# Fitting a minibinder to an ascorbate-specific EIIA protein

This site on the ascorbate-specific PTS system EIIA component from Bacillales posed a problem of mixed chemistry. A binder had to cover nonpolar side chains on helices and strands while accommodating loops rich in charged residues and exposed backbone.

Target sequence: MTEELIKKEHVAVGVQAKDWERAIEASGSLLVKSGAVTSEYVKQMVDSVKENGPYIVIGPGMAMAHARPSEAVHTDAVSLAVLKEAVPFGNEENDPVDLVFSFSATGAESHLHLIERLSRLLLDEEKVGQLREAKSAEDVYQIIS

Starting minibinder, 83 residues: QKVSKKTKIALNIILAAGAAMLSKKQFEDFIIKYAGPAFDSEKEVKETLKSPNKLELIVKKLENDKEVADKVLEKMTELYAKQ

Structure prediction before any mutation:
């Protein structure tokens, strides 16, 4: 386990996405760019939402995109796209979403560990509020660290 | 008895992770066994599992049944530990 939950290179702020599918793609592309996953993993995340509904909307304004571990995952990683304008994902209680996390895990144990760490962050209402107002990837990185 | 906001977020996270990580059969068997007691009948849980919004519906049932919700969290965590 690393102490670094989200690498600075896995953060983007002010992201413009016209809909939930583009929002997932924006967050997932950060993991593709770093080599943590392939573009197939991003497609798997989008397909999972199409198949299973907006199950990834896990709280007010927050989504946690992920897919099953597969050959498309090379490393355990988490990314965050902070949207410039929140978009609906189809979850009336928690929409619209402006914090779009993605994560990848190489196995079940690391998957659970990442979920545990991310959930602790998301339950911290002060930090969540700061993330929504962040103006740079550096700001986000400092809030999360 | 209703669950806390913290428990509701934990349910969303762990069930979303379980749906992605487990095979369809494993996930469905888990839900029938451990979340089923929060439903009015086995038929209702099976119909819920066919819905495109199944996870949202399952969480809505569990958020009103603290005992079952706590059990689901415990058992899904145990299932991961065995992987």
């Amino acid at each position: 386990m690393t102490e670094e939950l989200i690498k600075k290179e896995h953060v983007a702020v002010g992201v413009q996405a016209k809909d939930w599918e583009r929002a997932i793609e924006a967050s997932g592309s950060l993991l593709v760019k770093s080599g943590a996953v392939t573009s197939e993993y991003v497609k798997q995340m989008v397909d999972s939402v199409k198949e299973n509904g907006p199950y990834i909307v896990i709280g007010p304004g927050m989504a946690m995109a992920h897919a099953r571990p597969s050959e498309a995952v090379h490393t355990d990683a988490v990314s965050l796209a902070v949207l410039k304008e929140a978009v609906p994902f189809g979850n009336e209680e928690n929409d619209p979403v402006d914090l779009v996390f993605s994560f990848s895990a190489t196995g079940a144990e690391s998957h659970l560990h990442l979920i545990e760490r991310l959930s602790r962050l998301l339950l911290d209402e002060e930090k969540v509020g700061q993330l929504r107002e962040a103006k740079s990837a550096e700001d986000v990185y400092q809030i999360i660290s | 008895q209703k669950v806390s906001k913290k428990t509701k977020i934990a349910l969303n996270i762990i069930l979303a992770a379980g749906a992605a990580m487990l095979s369809k059969k494993q996930f469905e068997d888990f839900i029938i066994k451990y979340a089923g007691p929060a439903f009015d009948s086995e038929k209702e849980v099976k119909e819920t599992l066919k819905s495109p919004n199944k996870l949202e519906l399952i969480v809505k049932k569990l958020e009103n049944d603290k005992e079952v919700a706590d059990k689901v969290l415990e058992k899904m965590t145990e299932l991961y530990a065995k992987q």

All structures here were predicted, and every binding outcome was computed from them rather than measured.

At the start, binder helix 1 supplied most of the interface. Its I13 lay against target I58, M64, I115 and S119, and its K8 formed a salt bridge with target E93.

## 1. A20V

A20V in the binder was expected to raise affinity for the target. Alanine at this helix 1 position offered only a backbone hydrogen bond to target R68. Valine kept that bond and nestled against target Y55, H66, A67 and R68, probably filling vacant space. This design became the current lead.

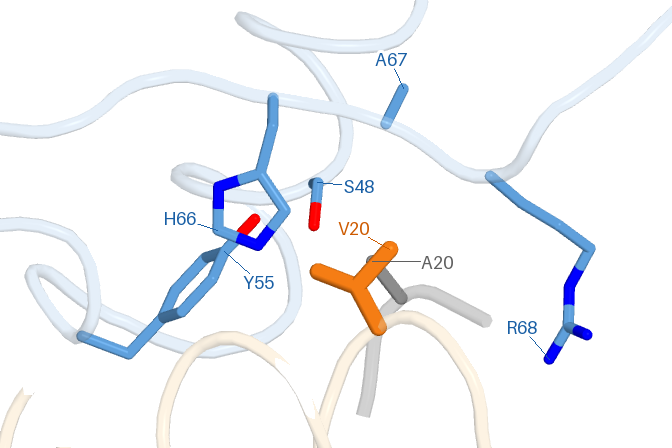
A20V beside target Y55, H66, A67 and R68, with the old side chain gray, the new one orange and target residues blue. Here and below, any dashes link polar atoms that lie close in one sampled model; a bond that most other predictions lack is treated as absent in the text.

## 2. K8R and N12D

Together, K8R and N12D likely disfavored complex formation, according to the prediction. In the current lead, binder K8 paired with target E93, while binder N12 touched target I58 and hydrogen-bonded to its backbone. The new design could not be placed reliably on the target, and neither swap could be blamed individually. Both were dropped.

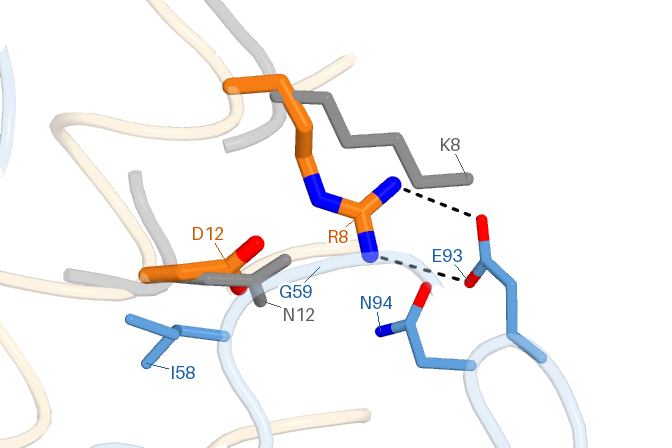
K8R and N12D with target I58, G59, E93 and N94.

## 3. V20I

Carrying V20I, the binder was predicted to attach less firmly. Isoleucine still met target Y55, H66 and R68, but not A67. Binder M21 also lost target P69, and binder Y80 lost target H111. The position apparently had room for more than alanine but little more than valine, which stayed.

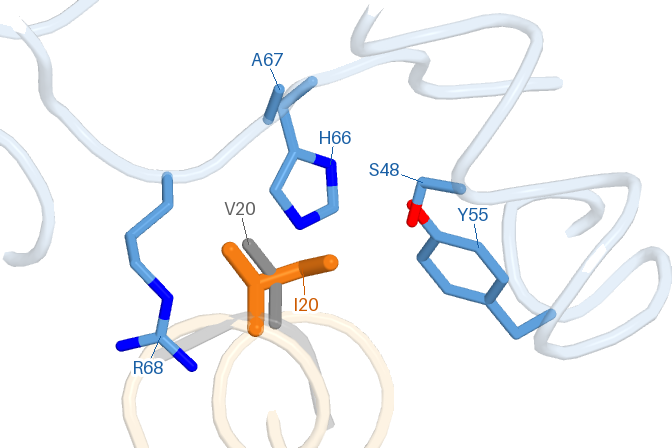
V20I with target Y55, H66, A67 and R68.

## 4. I13Q

In a word, the prediction for I13Q was worse. Glutamine kept isoleucine's target neighbors I58, M64 and S119, reached I115 and hydrogen-bonded to S119, but binder N12 lost its bond to the target backbone. The new bond probably did not repay burying an amide in largely nonpolar surroundings. The current lead kept I13.

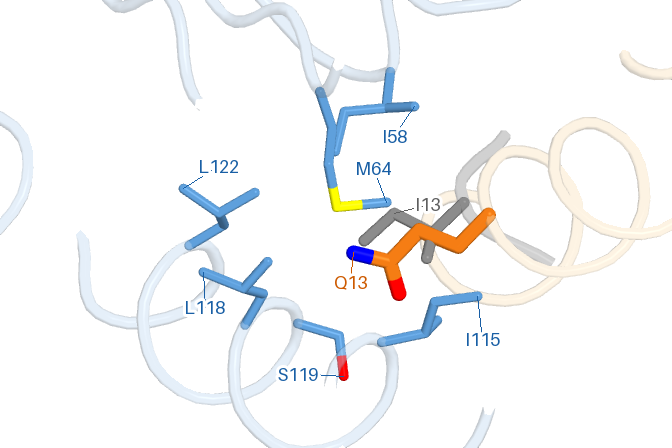
I13Q among target I58, M64, I115 and S119.

## 5. K8R and K60L

With K8R and K60L, the binder's modelled hold loosened. Target E93 had formed a salt bridge with binder K8 and only grazed binder K60, on helix 4. No trustworthy arrangement of the new complex emerged, and both swaps were discarded. Sharing K8R with design 2 made arginine a suspect, though neither design isolated it.

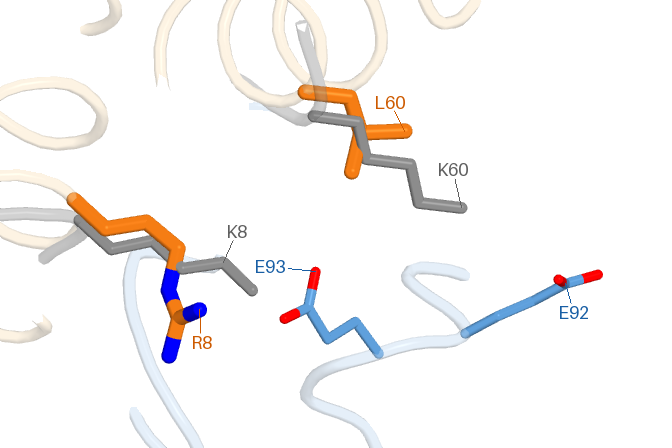
K8R and K60L with target E92 and E93.

## 6. A19I

A19I was expected to raise affinity greatly. Alanine here on helix 1 had no consistent target contact, whereas isoleucine reached target N52 and Y55. Elsewhere, binder M21 gained contact with target R68, and binder E56 hydrogen-bonded to the backbone of target E92. Covering more of the tyrosine with hydrocarbon plausibly drove the gain. This became the current lead.

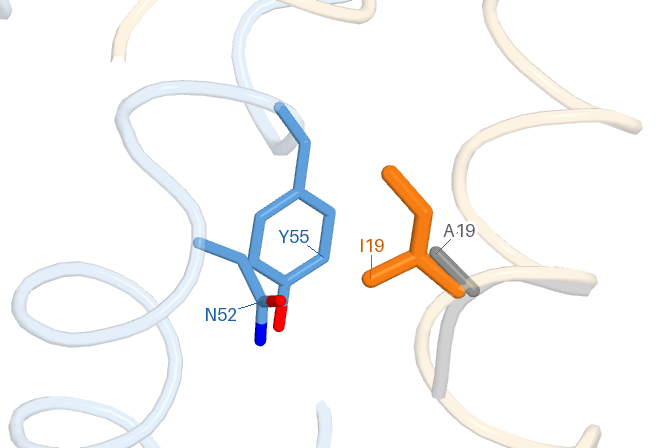
A19I beside target N52 and Y55.

## 7. Y80L

Y80L likely favored complex formation, as modelled. On binder helix 5, tyrosine had rested against target H111 and L112 and hydrogen-bonded to H111. Leucine merely brushed L112, so the contacts did not explain the improvement. The swap joined the current lead.

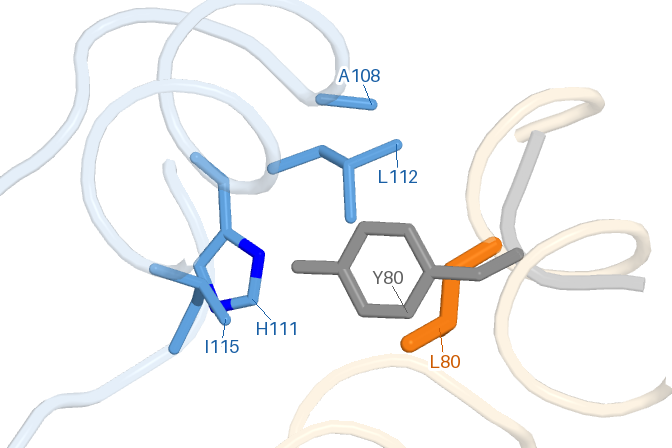
Y80L with target A108, H111, L112 and I115.

## 8. Q1K

Carrying Q1K, the binder was predicted to attach about as firmly as before. Neither residue made lasting target contact from the binder's N-terminus, so the added charge presumably had no partner. The current lead kept Q1.

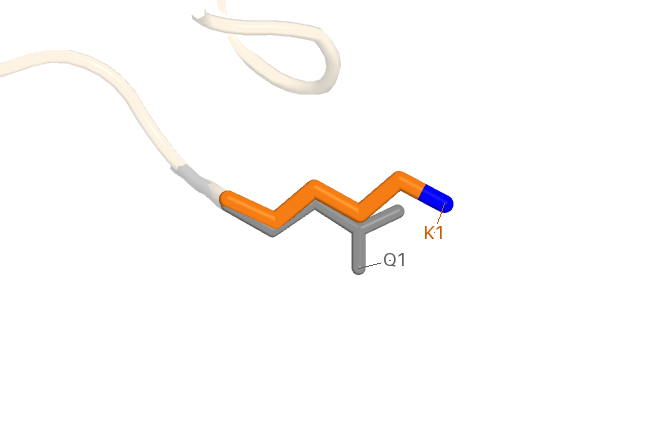
Q1K, with no target residue near enough to draw.

## 9. A16Y

The computed verdict on A16Y was far worse. Alanine on helix 1 had sat against target Y55. Tyrosine additionally reached target I56, I58, M64 and F103 and hydrogen-bonded to the M64 backbone. However, binder N12 lost its bond to target I58, binder I19 lost target N52, and binder V20 lost target A67. The ring probably wedged the helix out of position, and alanine stayed.

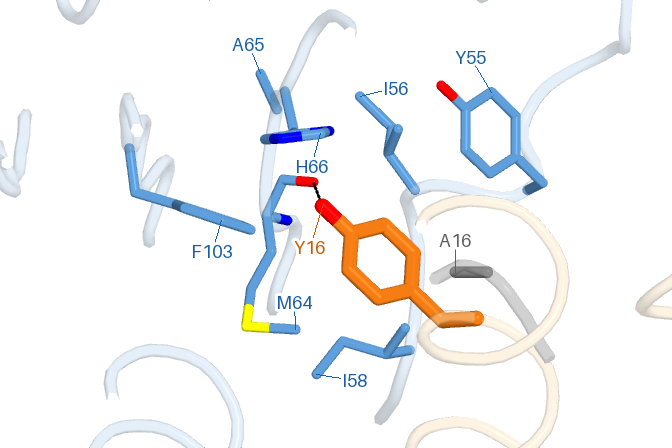
A16Y among target Y55, I56, I58, M64 and F103.

## 10. I13L

With I13L, the predicted hold loosened sharply. Leucine met the same target residues as isoleucine: I58, M64, I115 and S119. Yet binder N12 lost its bond to the target backbone, and binder M21 lost target A108. Since glutamine had also fared worse, the position seemed to need isoleucine's β-branched shape as well as its nonpolar character. I13 was retained.

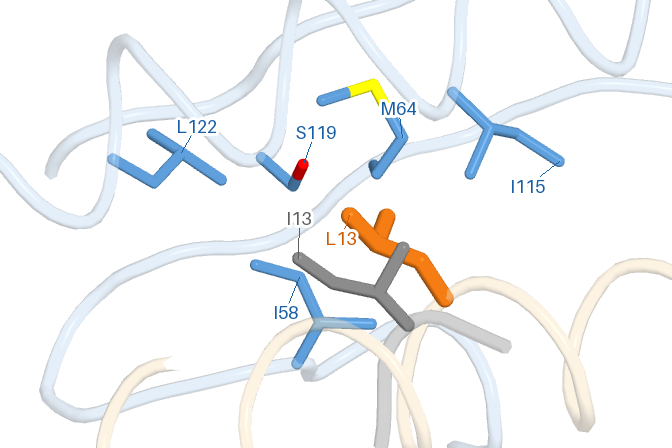
I13L among target I58, M64, I115 and S119.

## 11. N12H

N12H was expected to lower affinity greatly. Histidine still touched target I58 but lacked asparagine's hydrogen bond to its backbone. Binder M21 lost target A108, while binder E56 lost target N91 and its bond to target E92. The bulkier ring probably could not reproduce the amide's bonding geometry, and the swap was rejected.

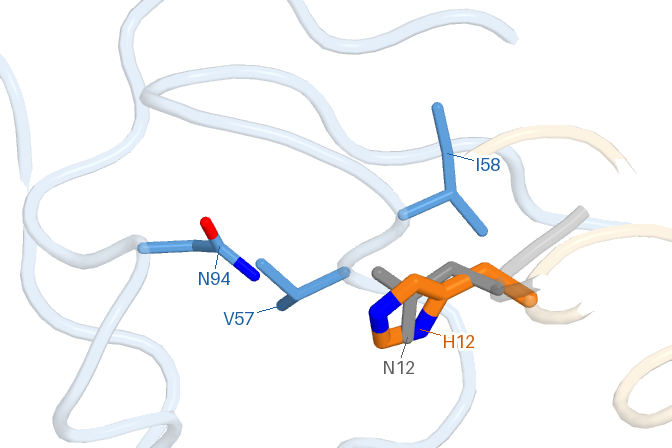
N12H beside target V57, I58 and N94.

## 12. A10L and L55V

A10L and L55V together were predicted to favor complex formation. On helix 1, leucine settled against target L123, which alanine had scarcely reached. On helix 4, binder V55 met target Y55 just as binder L55 had. Extra nonpolar burial at target L123 was a plausible cause, but neither swap was tested alone. Both entered the current lead.

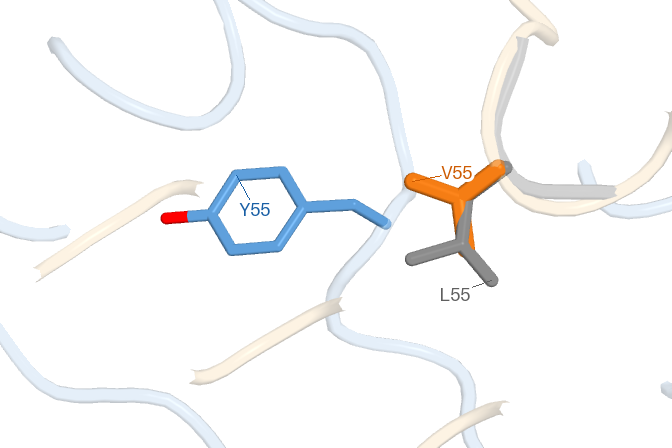
Binder swap L55V beside target Y55.

## 13. Q83S

Carrying Q83S, the binder was expected to attach with roughly equal firmness. Both C-terminal residues only skimmed target A108, probably too lightly to matter. Binder V20 gained a backbone hydrogen bond to target R68 without evident benefit. The current lead kept Q83.

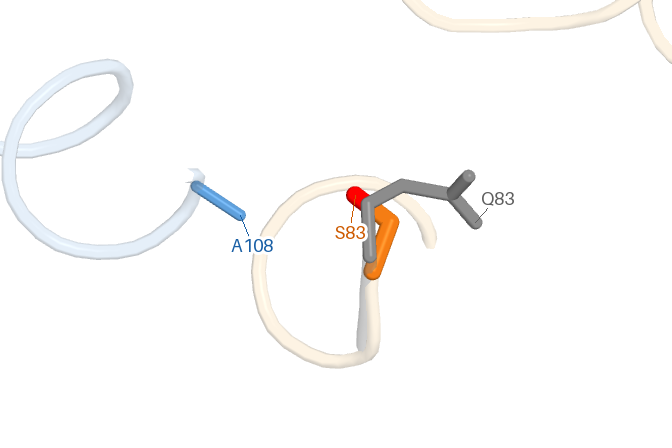
Q83S near target A108.

## 14. L10K and A16F

In brief, L10K with A16F was computed to be much worse. Lysine preserved leucine's contact with target L123. Phenylalanine extended beyond target Y55 to I56, I58, M64, H66, F103 and I115, but binder N12 lost its bond to target I58, and binder V20 lost target A67 and R68. The resemblance to A16Y suggested crowding, although L10K could have contributed. Neither was kept.

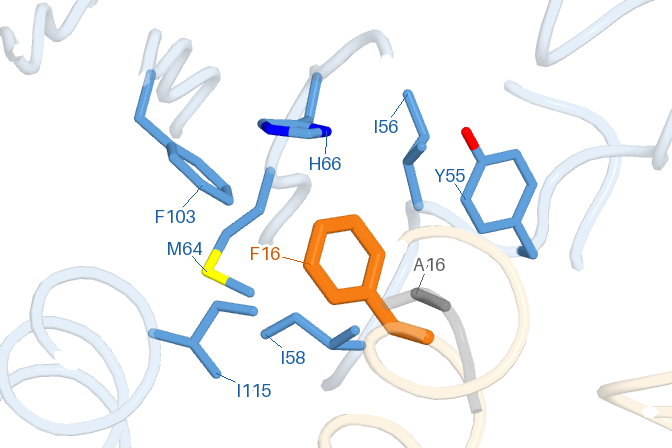
A16F among target Y55, I56, I58, M64, H66 and F103.

## 15. I9V

With I9V, the modelled hold was essentially unchanged. The shorter helix 1 side chain still lay against target L123, suggesting that isoleucine's extra carbon added little. The current lead kept I9.

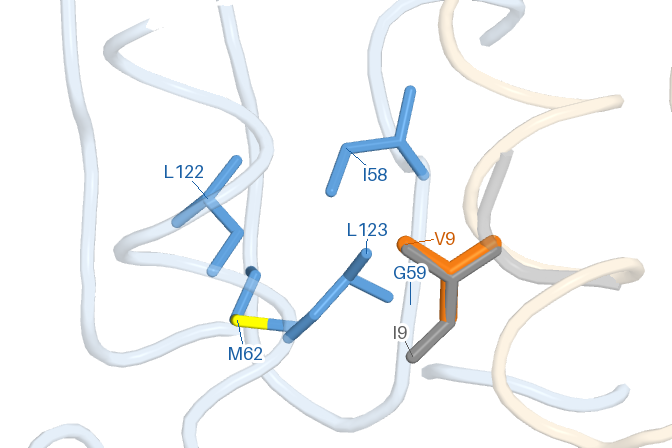
I9V with target I58, M62, L122 and L123.

## 16. N53D

N53D was expected to leave affinity about intact. In a binder loop, asparagine had grazed target P54 and G90, while aspartate grazed only G90. The backbones of binder V20 and L22 gained bonds to target R68, and binder E56 stopped packing against target E92. This peripheral position seemed to tolerate the charge, but the swap was not carried forward.

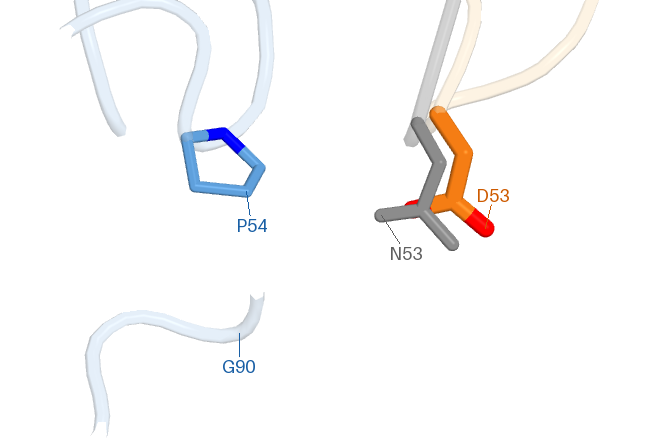
N53D near target P54 and G90.

## What this target wanted

Design 12 was the best overall, combining A10L, A19I, A20V, L55V and Y80L. It ranked far above the start, and its interface was predicted with confidence.

Final sequence: QKVSKKTKILLNIILAAGIVMLSKKQFEDFIIKYAGPAFDSEKEVKETLKSPNKVELIVKKLENDKEVADKVLEKMTELLAKQ

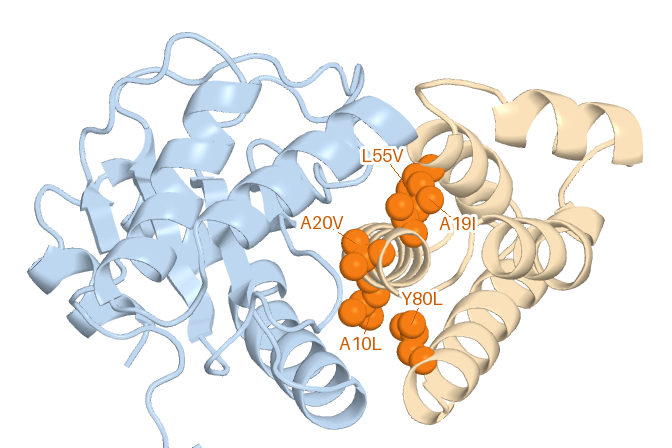
The whole final complex, with the target pale blue, the binder pale orange and side chains that differ from the start as orange spheres.

The predictions favored an interface carried by binder helix 1, with closely sized side chains: isoleucine at 13 against target I58, M64 and I115, isoleucine at 19 over target N52 and Y55, and valine at 20 beside target H66 through R68. They also favored a small alanine at 16 and an asparagine at 12, whose bond to the target I58 backbone vanished in every design that fell sharply.

Nearer the edges, they preferred leucine to tyrosine at binder position 80, favored binder L10 and V55 as a pair, and tolerated the swaps tried at 1, 9, 53 and 83. They argued against aromatic rings at binder position 16, histidine at 12, leucine or glutamine at 13 and isoleucine at 20. Keeping binder K8 opposite target E93 was the cautious choice, since arginine appeared only in paired swaps.